The target is dynein light chain roadblock, from Euthyneura: MSQQQVEEIMKRINSHKGVKALIIINKDGLLLKTNMEMNATTEQLIKNIHELSLAARRLIRDVDPHDDLMFLRTLSDKDEILISPDVNFTVIVIQEHSGDVSKVASDASWTS

The starting binder is a 112-residue nanobody, numbered sequentially rather than by an antibody scheme: EVQLVESGGGLVQAGGSLRLSCVASGITIENTSHAWYRQPPGNERDWVATIKDDRTEYADSVKGRFTVSRDNAKNTLYLQMNSLEPEDTATYYCWDQYDSIWGQGTLVTVSS

Structure prediction before any mutation:
Amino acid sequence: MSQQQVEEIMKRINSHKGVKALIIINKDGLLLKTNMEMNATTEQLIKNIHELSLAARRLIRDVDPHDDLMFLRTLSDKDEILISPDVNFTVIVIQEHSGDVSKVASDASWTS
Amino acid sequence: EVQLVESGGGLVQAGGSLRLSCVASGITIENTSHAWYRQPPGNERDWVATIKDDRTEYADSVKGRFTVSRDNAKNTLYLQMNSLEPEDTATYYCWDQYDSIWGQGTLVTVSS
């Protein structure tokens, strides 16, 4: 994946409402691009997300070696982190909830 | 076309100092965010310091010993490294956030 492809992904994602941060890392976890300010907190966040994505990919491949992780979504009370691995890059988006997703999910857990 | 070239690495005794340079071409470093990273032998590339406008941030392991600065007229980023320790041995890379460009690195070896 080229630098030009990275920039196009950045522009498309940054145009979406509610996006707080964009991070692109390569397959080894090397930072390629971000709009976040780089400091100790951001560095640790990127490392933690990379380790999480590796663990999720391993889980999927342990279940079926011919399968691969397409997408990982984590929800907290405030935000969601979207992790989209590709062959040579991983695109990471941190965004506000698009609605009352956490409230809906909480309500559903009582009824399931 | 767009390049960052690090220089100034070498062998230095513990307690010594080095000043690294990162010369940019094809881009301007003025009013943008830049960072220094380092990769110890056999380890991952770790964040060291960031400079954005007149603000600087440092990893805890280098605070008080390292200083990042830039000279806009020379289009050059600097890392002044004082009180060097053997644990500072690494290849040092500069990174431009706007264009997402890494330099090729310069090796620093700190001997006891």
């Amino acid at each position: 994946m080229s630098q030009q492809q990275v920039e196009e992904i950045m522009k498309r994602i940054n145009s979406h409402k509610g996006v707080k941060a964009l991070i692109i890392i390569n397959k080894d976890g090397l930072l390629l691009k971000t709009n976040m300010e780089m400091n100790a907190t951001t560095e640790q966040l990127i490392k933690n997300i990379h380790e999480l994505s590796l663990a999720a990919r391993r889980l999927i491949r342990d279940v079926d070696p011919h399968d691969d992780l397409m997408f990982l979504r984590t929800l907290s009370d405030k935000d969601e982190i979207l992790i989209s691995p590709d062959v040579n890059f991983t695109v990471i988006v941190i965004q506000e909830h698009s609605g009352d997703v956490s409230k809906v999910a909480s309500d559903a857990s009582w009824t399931s | 076309e767009v390049q960052l070239v690090e220089s100034g690495g070498g062998l230095v005794q513990a307690g010594g100092s080095l000043r690294l340079s990162c010369v940019a071409s094809g881009i301007t470093i003025e009013n943008t965010s830049h960072a220094w990273y380092r990769q110890p032998p056999g380890n991952e590339r770790d964040w060291v310091a960031t400079i954005k406008d007149d603000r600087t941030e440092y990893a805890d392991s280098v605070k008080g010993r390292f200083t990042v600065s830039r000279d806009n007229a020379k289009n050059t980023l600097y890392l002044q490294m004082n009180s060097l320790e053997p644990e500072d041995t690494a290849t040092y890379y500069c990174w431009d956030q706007y264009d997402s460009i890494w330099g090729q690195g310069t090796l620093v070896t700190v001997s006891s």

The site centres on the target's strand and loops from Leu30 to Asn39, flanked by helical residues Gln3, Ala40, Glu43 and Lys47. The nanobody's CDR3 runs along Leu31 to Met36, and its CDR2 meets Glu37 to Asn39. Its framework also takes part, with Trp102 against target Leu30 and Leu31, and Trp47 over Met38 to Ala40 and Glu43. All structures and changes in binding here are a computational model's predictions, not measurements.

Each variant is built on the best design so far, called the reference, and compared with it.

## Variant 1: R55Q, Q97Y, S100W

In the starting binder, Arg55 forms a salt bridge with target Glu37, and Gln97 hydrogen-bonds to the backbone of Thr34 and Met36. Binder Ser100 rests against Lys33 and hydrogen-bonds with it, Gln3 and Leu32. With all three replaced, computed binding goes down sharply, and no reliable pose emerges. Aromatic rings may fit poorly where smaller polar groups meet the strand, but no single edit can be blamed.

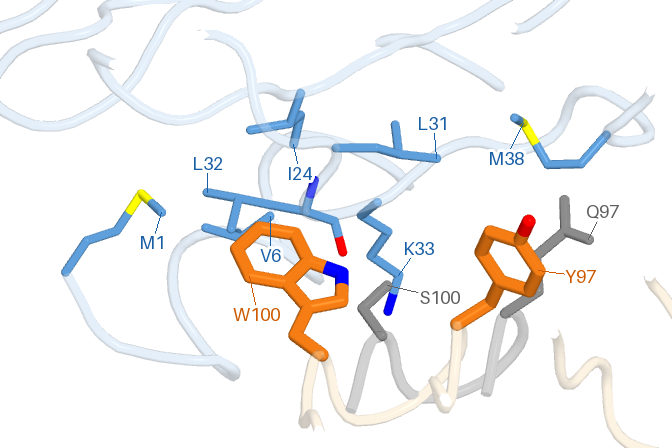
S100W and Q97Y near target Leu31, Leu32, Lys33 and Met38, with old side chains gray, new ones orange and target residues blue. Throughout, dashed lines are the polar contacts of just the one model drawn; the text goes by what most predictions agree on, which may be fewer bonds.

## Variant 2: T50E, S100K

Binder Thr50, in CDR2, touches target Met38 and hydrogen-bonds to its backbone, while Ser100 sits against target Lys33. Making both charged sends computed binding far down. The binder's placement is uncertain, though a carboxylate beside methionine and a lysine beside another lysine are both plausible liabilities.

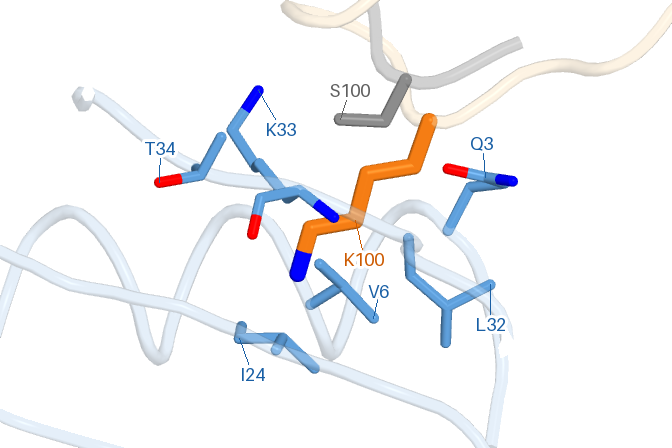
S100K, laid onto the reference pose, near target Gln3, Leu32, Lys33 and Thr34.

## Variant 3: T50M, Q97L

Hydrophobic side chains replace binder Thr50 and Gln97, which hydrogen-bond to the target backbone, the first at Met38 and the second at Thr34 and Met36. Computed binding drops steeply, leaving no trustworthy pose. Neither replacement can reproduce those bonds, so the target's backbone groups may be covered without a partner.

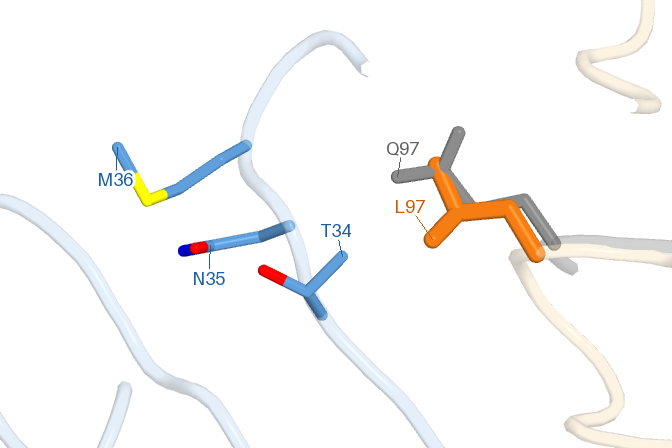
Q97L, overlaid on the reference pose, beside target Thr34, Asn35 and Met36.

## Variant 4: S100W

Here the only edit is to Ser100, the CDR3 residue that meets target Gln3, Leu32 and Lys33. Computed binding goes down, and the new contacts cannot be assigned reliably. Tryptophan removes the hydroxyl and adds considerable bulk, either of which could matter. The loss is smaller than in variant 1, suggesting that R55Q, Q97Y or both add a cost there.

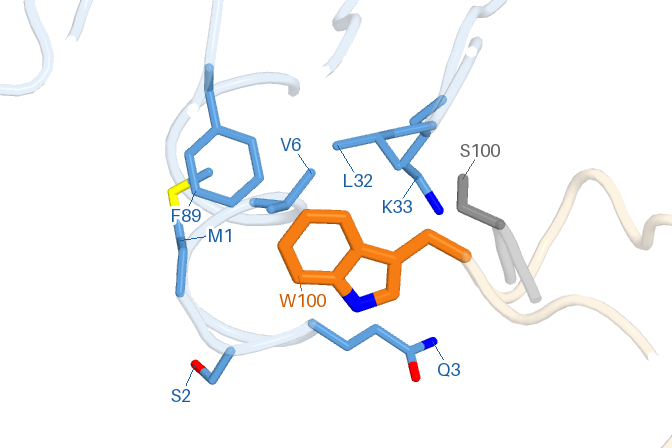
S100W with target residues including Gln3, Val6, Leu32 and Lys33.

## Variant 5: T50L, W95S, Q97Y

Binder Trp95 lies against target Leu31, and it changes here along with the backbone-binding Thr50 and Gln97. The result is a large fall in computed binding, with no settled pose. The variant probably gives up both hydrophobic cover and hydrogen bonds, though their shares cannot be separated.

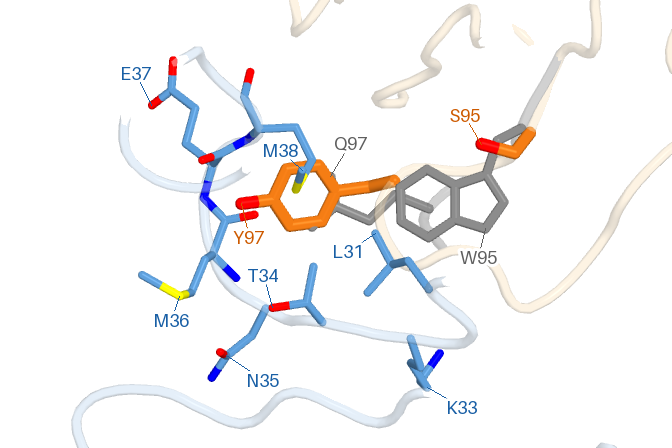
Q97Y and W95S, placed on the reference pose, with target Leu31 and Lys33 through Met38.

## Variant 6: T50P, R55K, S100Y

These edits replace the binder's partners for target Met38, Glu37 and Lys33, respectively. Computed binding goes a long way down, and the model cannot place the binder with confidence. Lysine keeps the positive charge, but proline may distort the CDR2 strand and tyrosine may crowd Lys33. The starting design remains the reference.

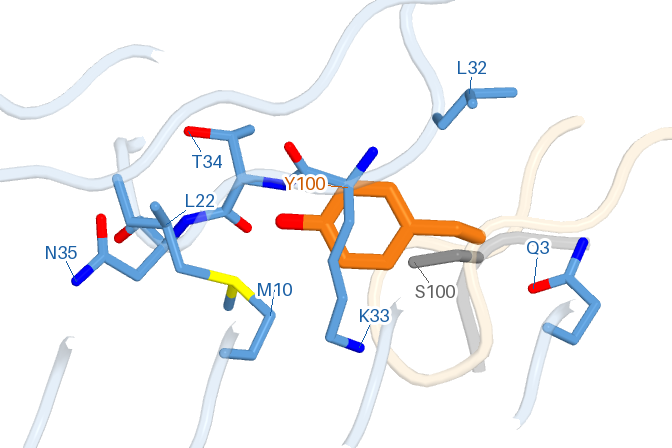
S100Y, superposed on the reference pose, near target Gln3 and Leu32 through Asn35.

## Variant 7: Y98K

Tyr98 in CDR3 hydrogen-bonds to target Lys33 through its own backbone. With lysine here, computed binding goes up, and Y98K enters the reference. The backbone bond survives, as one might expect of a side-chain swap, while binder Ser100 loses its backbone bond to target Gln3. These contacts do not explain the gain.

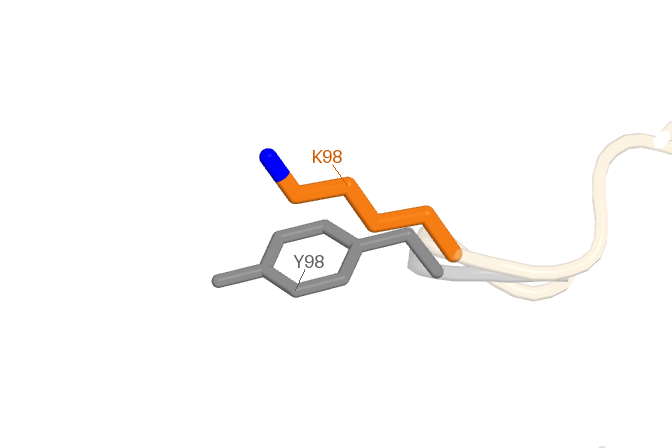
Y98K, with no target residue near enough to be drawn.

## Variant 8: W95E

In the new reference, binder Trp95 touches target Leu31 and Met38. Changing it alone to glutamate takes computed binding down heavily. There is no dependable pose to inspect, but the likely cost is trading a broad ring for a charge between nonpolar side chains, where it would shed water with little in return.

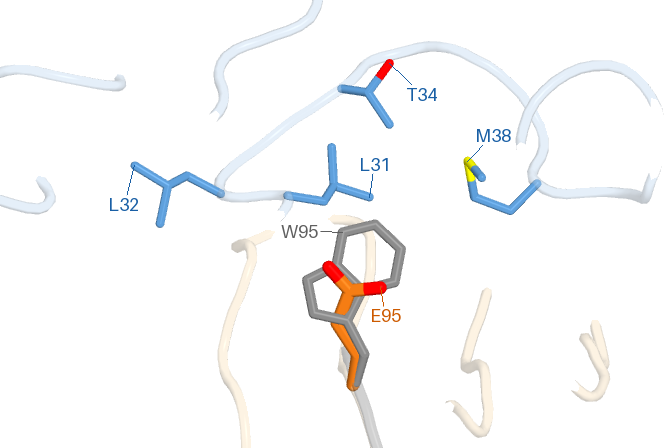
W95E, laid onto the reference pose, among target Leu31, Leu32, Thr34 and Met38.

## Variant 9: R55K, W95E, K98L

The same edit to Trp95, beside target Leu31 and Met38, now accompanies changes to binder Arg55, which pairs with Glu37, and Lys98, whose backbone bonds to Lys33. Computed binding again falls far, and the pose is unresolved. W95E could account for this by itself, so little is learned about the other two edits.

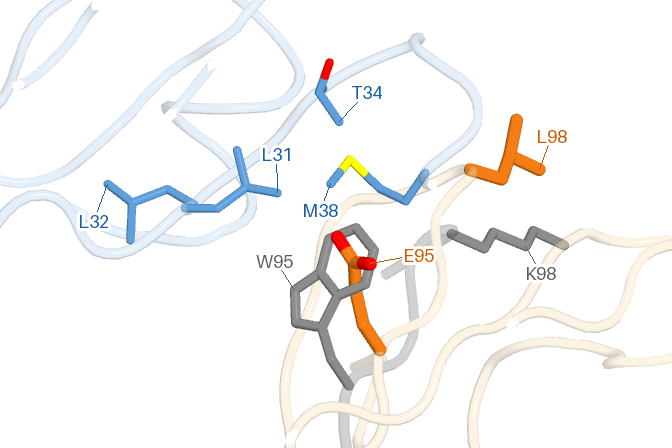
W95E and K98L with target Leu31, Leu32, Thr34 and Met38.

## Variant 10: E57I

Glu57 in CDR2 leans on target Asn39, and in the starting structure it also lies near the like charge of target Glu37. Isoleucine brings computed binding up, so E57I joins Y98K in the reference. The new side chain contacts both Glu37 and Asn39. It probably helps by taking negative charge away from an acidic neighbour while adding some packing.

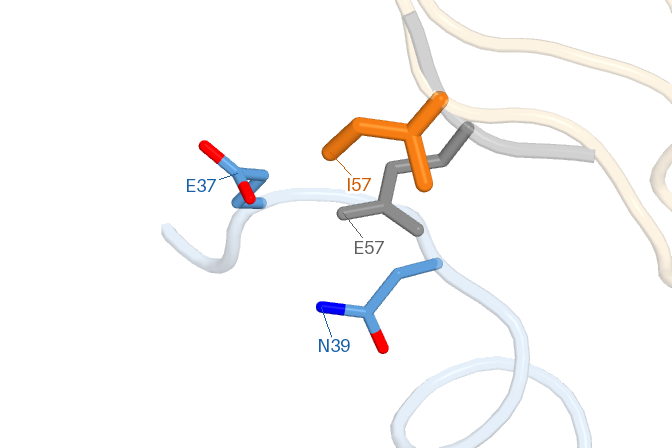
E57I beside target Glu37 and Asn39.

## Variant 11: H34T

Binder His34, in CDR1, makes no consistent contact with the target. When it becomes threonine, computed binding goes down by a wide margin. The threonine makes no consistent contact either, but other binder residues shift: Trp47 loses its backbone bond to target Glu43, Ile57 loses touch with Glu37, and Trp95 picks up Met38. His34 may therefore support the shape of the binding surface indirectly.

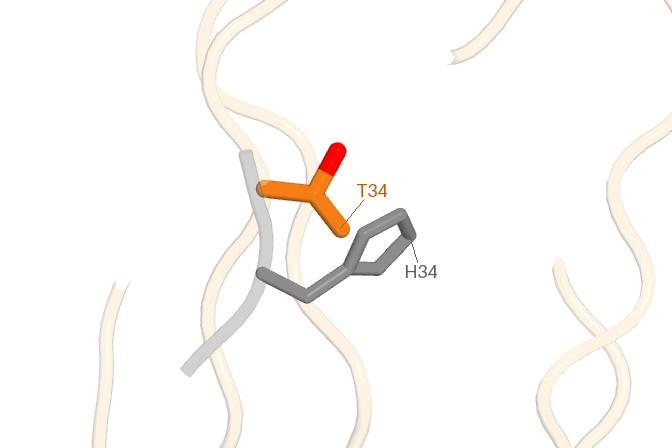
H34T, with no target residue within drawing distance.

## Variant 12: R55S, I57L, Q97L

Binder Arg55 pairs with target Glu37, Ile57 lies against Glu37 and Asn39, and Gln97 bonds to the backbone of Thr34 and Met36. Editing all three produces a steep drop in computed binding and no credible pose. Serine cannot keep the salt bridge, nor leucine the glutamine's hydrogen bonds. Those losses seem likelier causes than the conservative I57L, although none is isolated.

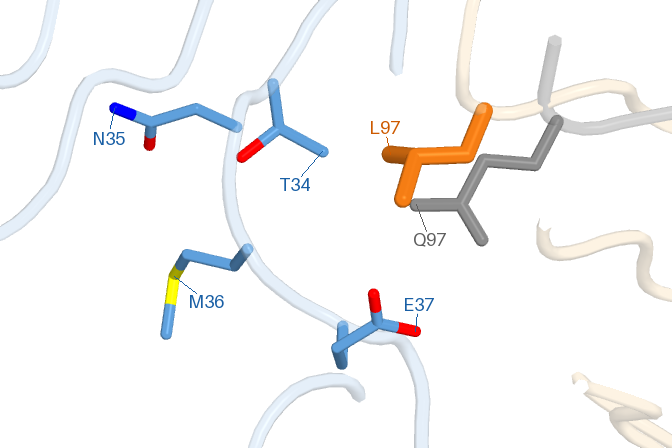
Q97L alongside target Thr34, Asn35, Met36 and Glu37.

## Variant 13: I57V, W95F

Both binder side chains get smaller: Ile57, on target Glu37 and Asn39, and Trp95, which in this reference touches Leu31. Computed binding rises, and both edits pass into the reference. Val57 only grazes Met38 and Asn39, while Phe95 contacts Leu31 and Met38. Binder Ala35, Thr50 and Gln97 also gain packing against Met38. The smaller ring may let the surface close around that methionine, but the credit belongs to the pair.

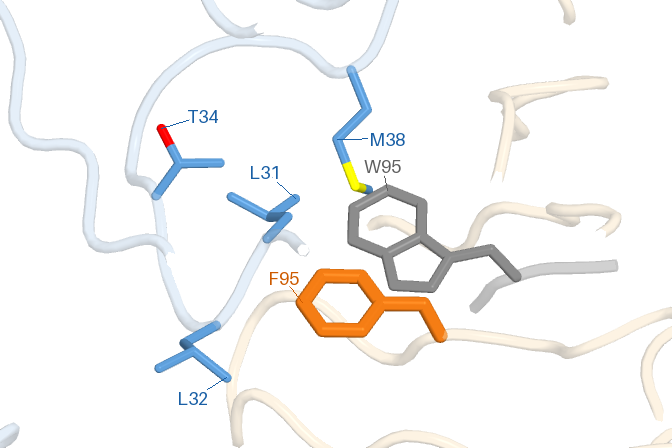
W95F among target Leu31, Leu32, Thr34 and Met38.

## Variant 14: F95E

Glutamate now replaces binder Phe95, which spans target Leu31 and Met38. Computed binding goes sharply down, and the binder has no well-defined placement. This agrees with variant 8: whichever ring it replaces, a carboxylate appears ill suited to this hydrophobic patch.

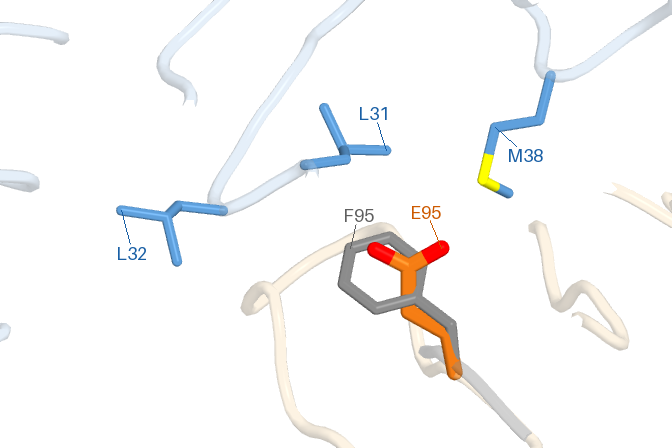
F95E, overlaid on the reference pose, near target Leu31, Leu32 and Met38.

## Variant 15: E30S

Glu30 in CDR1 has no lasting contact with the target. With serine in its place, computed binding is essentially unchanged, and the edit is not kept. Serine also stays clear of the target, so this side chain probably matters little to the interface.

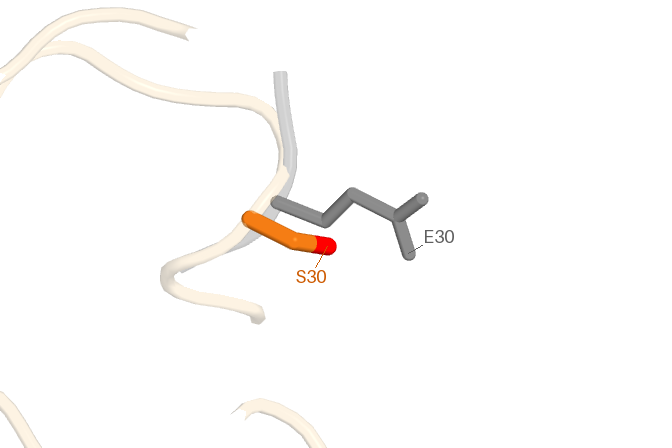
E30S, with no target residue close enough to appear.

## Variant 16: N31G, V57I, D99E

In the reference, neither Asn31 in CDR1 nor Asp99 in CDR3 holds a contact with the target, and binder Val57 just brushes Met38 and Asn39. Computed binding goes up, and all three edits are kept. Ile57 recovers its packing against target Glu37 and Asn39, Glu99 lightly touches Gln3, and Gly31 has no stable contact. The restored packing is the most visible explanation, but an effect of glycine on the loop, or of Glu99, cannot be excluded.

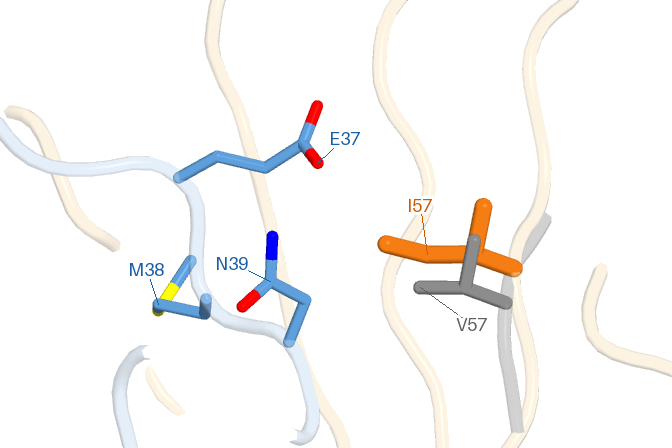
V57I beside target Glu37, Met38 and Asn39.

## The final design and what the target wants

Variant 16 is the best design overall: EVQLVESGGGLVQAGGSLRLSCVASGITIEGTSHAWYRQPPGNERDWVATIKDDRTIYADSVKGRFTVSRDNAKNTLYLQMNSLEPEDTATYYCFDQKESIWGQGTLVTVSS

It carries N31G, E57I, W95F, Y98K and D99E. Its computed binding is far above that of the start, and its interface is predicted with confidence.

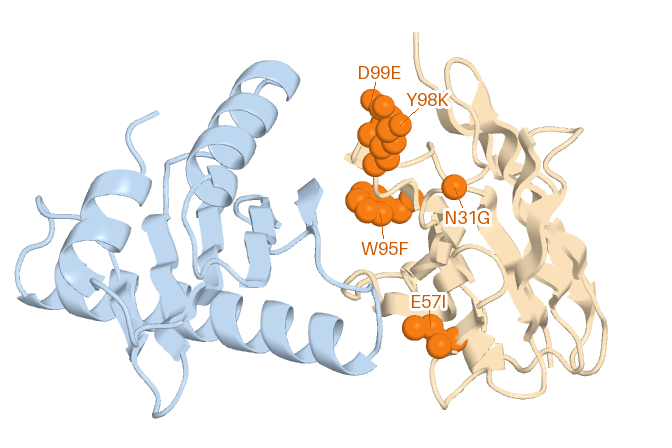
The whole final complex, with the target pale blue, the binder pale orange and side chains that differ from the start as orange spheres.

The predictions favor hydrophobic cover for target Leu30, Leu31 and Met38. The binder supplies it with an aromatic ring at position 95, phenylalanine in the best design, together with Trp47, Trp102 and Ala35. At binder position 57, beside target Glu37, they prefer isoleucine to glutamate. The framework tryptophans are never edited, nor are Arg45 against target Leu30 and Asp46 paired with Lys47, so their roles rest on modelled contacts alone.

Around that core, the predictions favor keeping the binder's polar partners: Thr50 and Gln97 for the target backbone, Arg55 for Glu37, and the small Ser100 for Lys33. Of these, only Ser100 is tested by itself. They disfavor an acid at 95, a bulky ring at 100, and combined edits that strip the polar contacts. They also favor histidine over threonine at binder position 34, even though neither holds a contact with the target.